Mutating an antibody against a Simkania sulfur carrier protein

The starting design is an antibody Fv, a pair of heavy and light variable domains, modelled against the molybdopterin synthase sulfur carrier subunit from Simkania.

Target: MIKQIHIIYYALLRQERGVPEETVEFEKNTVRELFNMLKALHSFRLSESQIKVAVNSKVATWDTLLSEGDSVIFIPPVAGG

Starting design: VH: QVQLQQSGPELVRPGASVKMSCKASGYTFTTYGIHWVKQRPGQALEWIGMIIFYNGKSTLNQKFRGKATLNVDKSSNTAYMQLSSLTSEDSAVYYCARLDIFPSYWGQGTTLTVSS VL: DIQMTQSPASLSASVGETVTITCRASENIDNKLTWYQQKQGKSPQLLVYNANNLAEGVPSRFSGSGSGTQFSLKINSLQPEDFGGYFCQHRHNGLYTFGGGTKLEVK

Residues are numbered sequentially along each chain, not by an antibody scheme. Heavy Thr31 makes a backbone hydrogen bond with target Glu25, while the second heavy loop covers target Ile2, Glu25, Glu27 and Met37. Light Arg91 forms salt bridges with target Glu25 and Glu68, and light Tyr96 hydrogen-bonds to target Gln4.

All structures and binding effects here are computed, not measured. Each candidate is built on and compared with the current lead, initially the starting design.

1. What does heavy D100E do, given that Asp100 sits near the like charge of target Glu25? Prediction: The mutation is neutral and is not kept. Glu100 only grazes target Thr23, so any relief from repulsion seems to count for little.

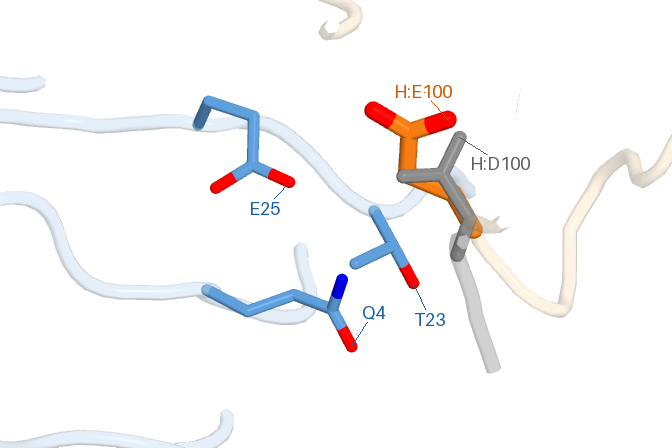
Heavy D100E near target Gln4, Thr23 and Glu25, with the old side chain gray, the new one orange and target residues blue. Dashes in these pictures mark polar contacts in a single prediction; the text counts only contacts that most of the models share.

2. What comes of pairing heavy P103R with light Y96R? Pro103 has no lasting target contact, and Tyr96 hydrogen-bonds to target Gln4. Prediction: The pair is expected to help, and this candidate becomes the current lead. Light Arg96 keeps the Gln4 bond, while heavy Arg103 finds no steady partner. Heavy Lys57 gains a salt bridge to target Glu27 as light Arg91 loses its bridge to Glu25. Added positive charge may suit this acidic surface, but neither mutation can be credited alone.

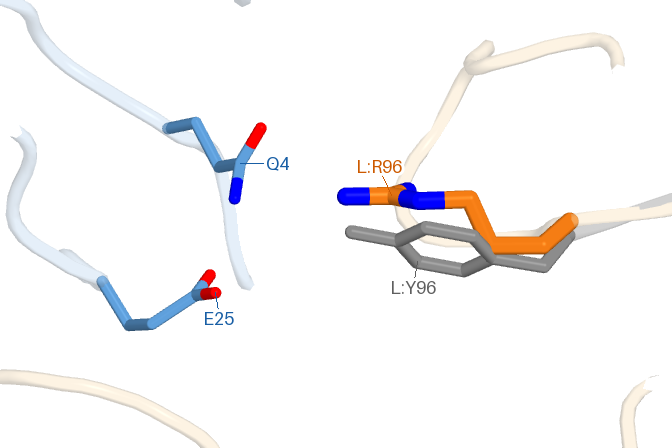
Light Y96R beside target Gln4 and Glu25.

3. How does heavy G33T fare, where Gly33 just brushes target Glu25? Prediction: It is predicted to destabilize the complex and is dropped. Thr33 rests against Glu25, but heavy Thr31 loses its backbone bond to that residue, and heavy Met50 and Ile52 also let go of it. The added bulk may unsettle these neighbours.

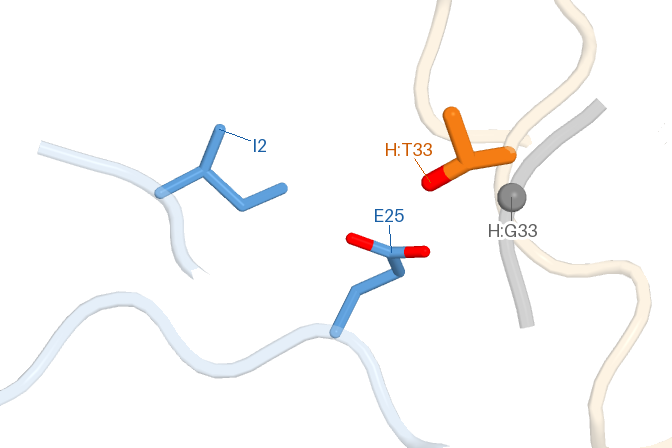
Heavy G33T with target Ile2 and Glu25.

4. What does heavy D100E do now that Asp100 lies against target Thr23? Prediction: It is again predicted to be neutral, and the current lead stands. The longer side chain hydrogen-bonds to Thr23 and its backbone, and heavy Tyr32 bonds to target Glu22. The contacts do not explain why this brings no gain.

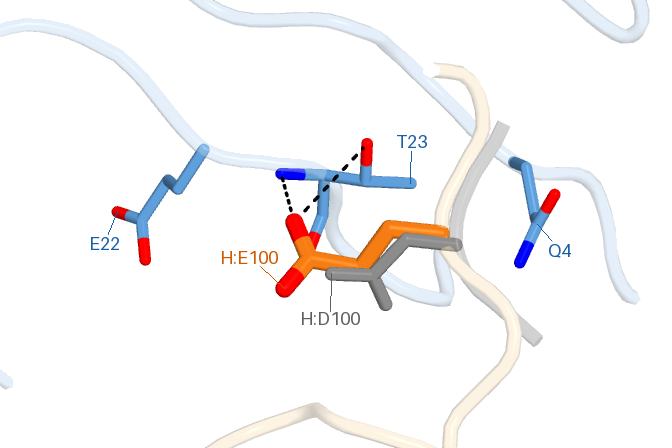
Heavy D100E among target Gln4, Glu22 and Thr23.

5. What if heavy Y27W, G33P and D100E come together? Tyr27 skims target Val19 and Glu22, Gly33 skims Glu25, and Asp100 contacts Thr23. Prediction: The candidate is far less likely to bind, by the model, and is discarded. It cannot be placed reliably on the target. Proline might distort the first heavy loop, though the three effects cannot be separated.

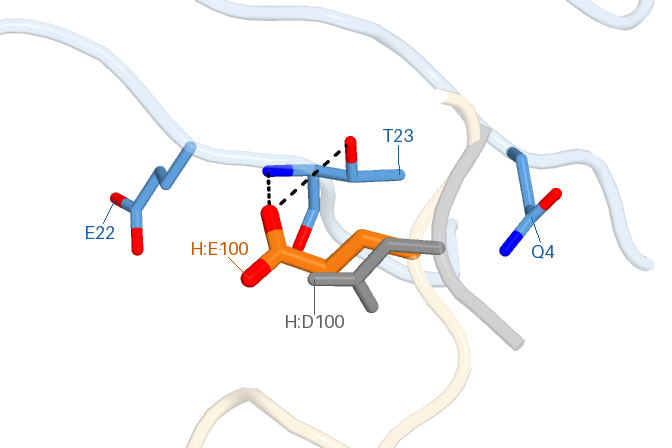
Heavy D100E shown with target Gln4, Glu22 and Thr23.

6. What follows from light K32V, which replaces a lysine lying against target Glu68? Prediction: The mutation is predicted to be beneficial and is carried forward. Val32 has no persistent contact here, but light Arg91 gains a hydrogen bond to target Gln4, and light His92 meets target Met1. A smaller, uncharged neighbour may let the third light loop settle better.

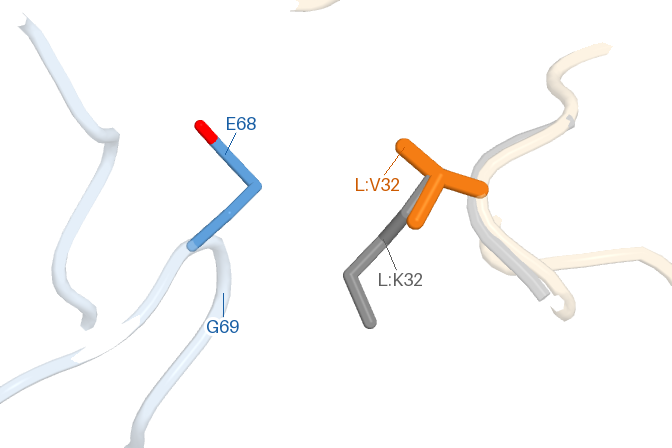
Light K32V near target Glu68 and Gly69.

7. How does light N93F fare? Asn93 touches target Met1 and hydrogen-bonds to the backbone of Ile2. Prediction: This is a large predicted loss, so Asn93 stays. Phe93 spreads over target Met1, Ile2, Lys3 and Glu68, but its ring cannot make the backbone bond, and light Arg91 loses hold of target Gln4. Broader contact apparently does not repay those polar links.

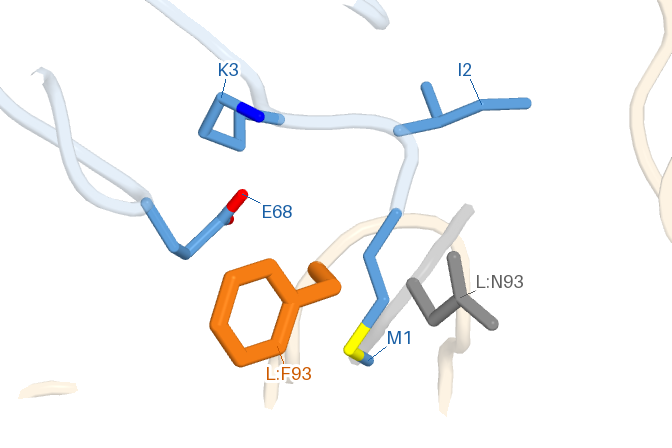
Light N93F with target Met1, Ile2, Lys3 and Glu68.

8. What happens when light R96E reverses the charge of an arginine that hydrogen-bonds to target Gln4? Prediction: It is expected to hurt greatly, and Arg96 is retained. No dependable bound arrangement emerges. Repulsion from nearby target Glu25 is a plausible cause.

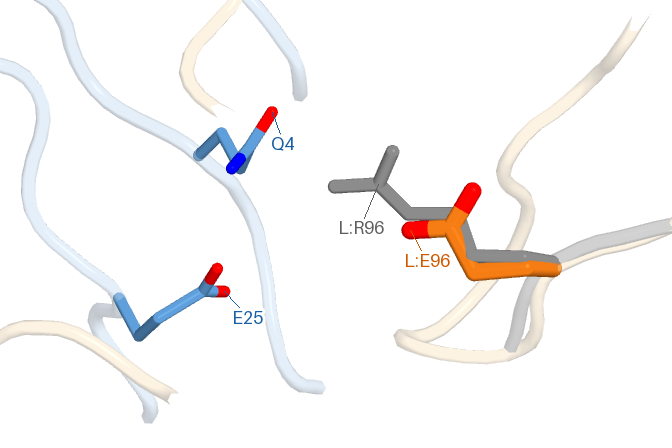
Light R96E laid onto the earlier design's pose, beside target Gln4 and Glu25.

9. What do heavy T31S and light R91V do together? Thr31 hydrogen-bonds to target Glu22, touches Val24 and pairs with the Glu25 backbone, while Arg91 bonds to target Gln4 and forms a salt bridge with Glu68. Prediction: They are predicted to destabilize the complex severely, and neither is kept. The model finds no convincing placement. Valine cannot reproduce arginine's polar contacts, making it the likelier culprit, but serine may contribute.

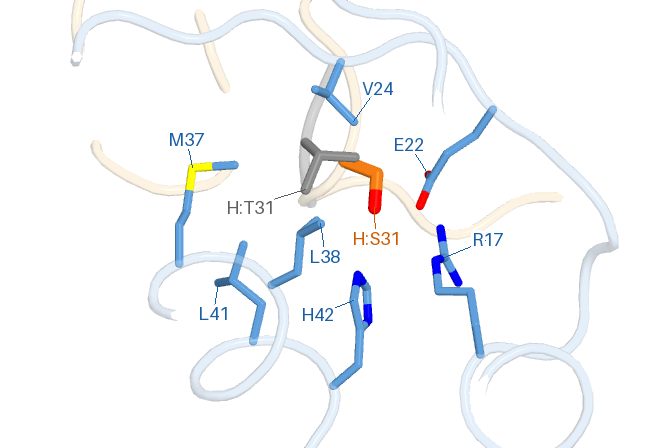
Heavy T31S overlaid on the earlier design's pose, near target Glu22, Val24, Met37 and Leu41.

10. What about heavy T31R with light R91H, replacing the same threonine at target Glu22, Val24 and Glu25 and the same arginine at Gln4 and Glu68? Prediction: The pair is strongly deleterious in the model and is set aside. Its position on the target is uncertain. Histidine is shorter than arginine and mostly uncharged, so it may not hold Glu68, and heavy Arg31 may crowd its site.

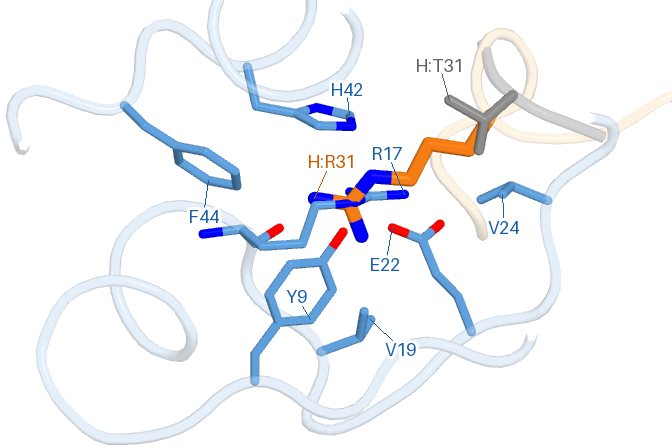
Heavy T31R overlaid on the earlier design's pose, near target Arg17, Glu22, Val24 and His42.

11. What does heavy T31A do alone, given threonine's contacts with target Glu22, Val24 and Glu25? Prediction: It is predicted to stabilize the complex and joins the current lead. Ala31 keeps the Val24 contact and the Glu25 backbone bond, and also touches target Met37. Heavy Thr30 takes over the bond to Glu22 and adds one to target His42. A small nonpolar side chain seems to suit this hydrophobic patch.

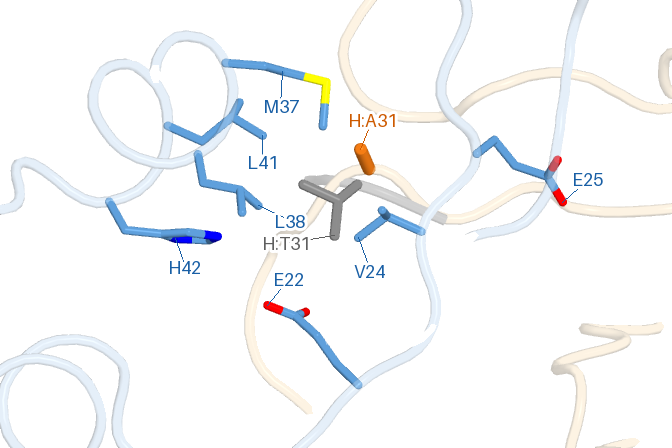
Heavy T31A among target Glu22, Val24, Glu25, Met37 and His42.

12. How does heavy G33T behave with heavy Ala31 in place and Gly33 still only grazing target Glu25? Prediction: A large loss is predicted, and glycine remains. Thr33 presses against Glu25, while heavy Thr28 and Thr30 lose their hydrogen bonds to target Arg17 and Glu22, respectively. Fitting threonine in may pull the rest of this loop away.

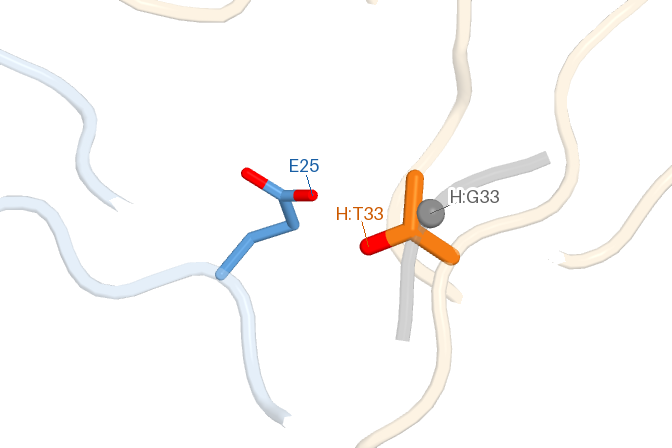
Heavy G33T next to target Glu25.

13. What if heavy G33T, N55L and D100E are combined? Gly33 brushes target Glu25, Asn55 hydrogen-bonds to Glu27, and Asp100 lies against Thr23. Prediction: The candidate is more likely to bind, by the model, and all three are carried forward. Thr33 and Leu55 both contact Glu25, Leu55 also meets Glu27, and Glu100 hydrogen-bonds to Thr23. Heavy Thr28 and Thr30 again lose their bonds to target Arg17 and Glu22, but heavy Tyr32 now bonds to Glu22 and heavy Tyr54 to the Glu25 backbone. These links may offset threonine's cost. N55L is never tried alone, so its share is unknown.

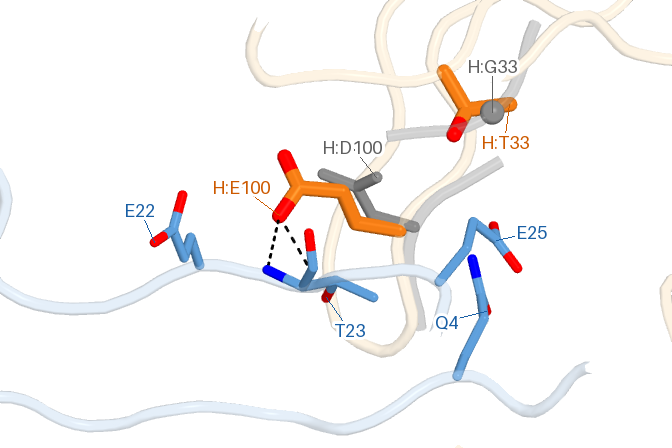
Heavy D100E and G33T with target Gln4, Glu22, Thr23 and Glu25.

14. What is the effect of heavy R103S, now that Arg103 hydrogen-bonds to the backbone of target Glu21? Prediction: It is expected to hurt, so Arg103 stays. Ser103 makes no lasting contact, heavy Tyr32 loses target Glu22, and heavy Leu55 leaves target Glu25. Serine is probably too short to secure this edge of the interface.

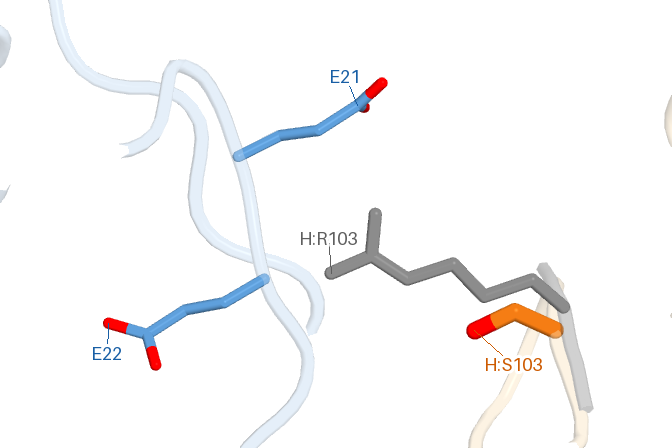
Heavy R103S beside target Glu21 and Glu22.

15. How do heavy E100T and F102Y fare with light N93W? Glu100 bonds to target Thr23, Phe102 contacts His6, Glu21 and Glu22, and Asn93 holds Met1 and the Ile2 backbone. Prediction: The set is predicted to be strongly deleterious and is dropped. The antibody shifts: Thr100 has no steady partner, Tyr102 lies over target Val19, Pro20 and Glu21, and Trp93 moves to target Glu68. Losing the Thr23 and Ile2 bonds may allow the slide, though no single mutation can be blamed.

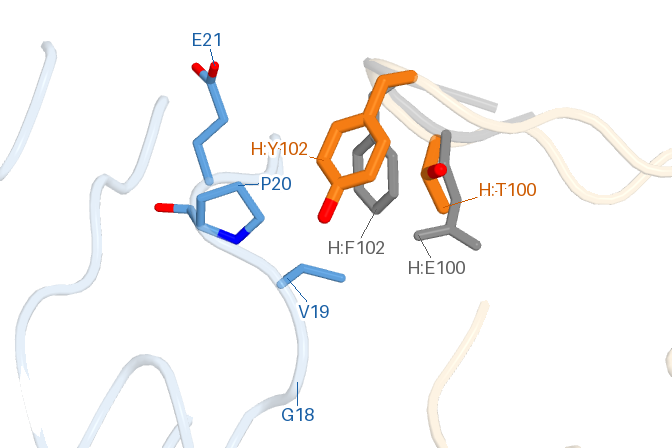
Heavy F102Y and E100T near target Gly18, Val19, Pro20 and Glu21, with the old binder laid onto the new pose.

16. What comes of heavy T33A with heavy Y54V? Thr33 rests on target Glu25, while Tyr54 bonds to that residue's backbone and lies against it, Met37 and Leu41. Prediction: Binding is far less likely, by the model, and the current lead is unchanged. Ala33 scarcely reaches Glu25, and Val54 retains only Leu41. Losing tyrosine's ring and hydroxyl may be the main cost, but the pair leaves that unproven.

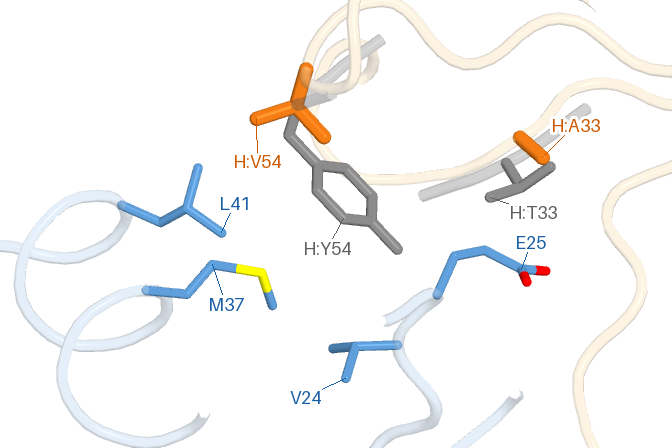
Heavy Y54V and T33A with target Val24, Glu25, Met37 and Leu41.

17. What does light N93D do where asparagine touches target Met1 and bonds to the Ile2 backbone? Prediction: It is predicted to be neutral and is not adopted. Asp93 preserves both interactions, suggesting that size and hydrogen bonding matter more here than charge.

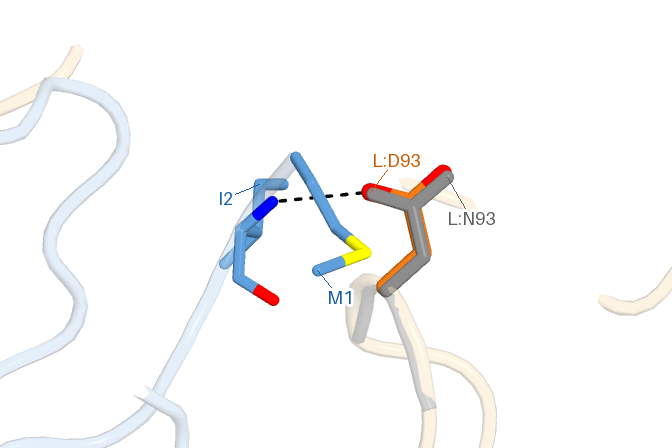
Light N93D beside target Met1 and Ile2.

The best design overall is candidate 13, carrying heavy T31A, G33T, N55L, D100E and P103R with light K32V and Y96R. It is predicted to be far more likely to bind than the starting design, and its interface is modelled with confidence.

Final design: VH: QVQLQQSGPELVRPGASVKMSCKASGYTFTAYTIHWVKQRPGQALEWIGMIIFYLGKSTLNQKFRGKATLNVDKSSNTAYMQLSSLTSEDSAVYYCARLEIFRSYWGQGTTLTVSS VL: DIQMTQSPASLSASVGETVTITCRASENIDNVLTWYQQKQGKSPQLLVYNANNLAEGVPSRFSGSGSGTQFSLKINSLQPEDFGGYFCQHRHNGLRTFGGGTKLEVK

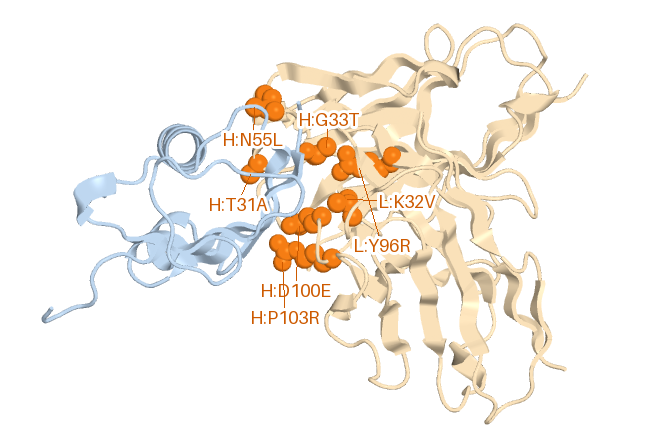
The whole final complex, with the target pale blue, the binder pale orange and side chains that differ from the start as orange spheres.

What does this target want from a binder? The predictions favor long, positive side chains around its acidic surface: light Arg91 at target Gln4 and Glu68, light Arg96 at Gln4 and Glu25, heavy Lys57 at Glu27, and heavy Arg103 at the Glu21 backbone. Charge is not wanted everywhere, since valine outdoes lysine at light 32.

They also favor small alanine at heavy 31, tyrosine at heavy 54 over target Met37 and Leu41, and a compact polar residue at light 93 for the target's Ile2 backbone. Heavy Ile101 and Phe102 supply nonpolar contact across the target's strands. Heavy Thr33 is favored only in company with Leu55 and Glu100.

The predictions argue against adding heavy Thr33 alone, placing an acid at light 96, putting an aromatic ring at light 93, or shortening heavy Arg103 to serine. Replacing light Arg91 or heavy Tyr54 also looks risky, although that evidence comes only from combined mutations.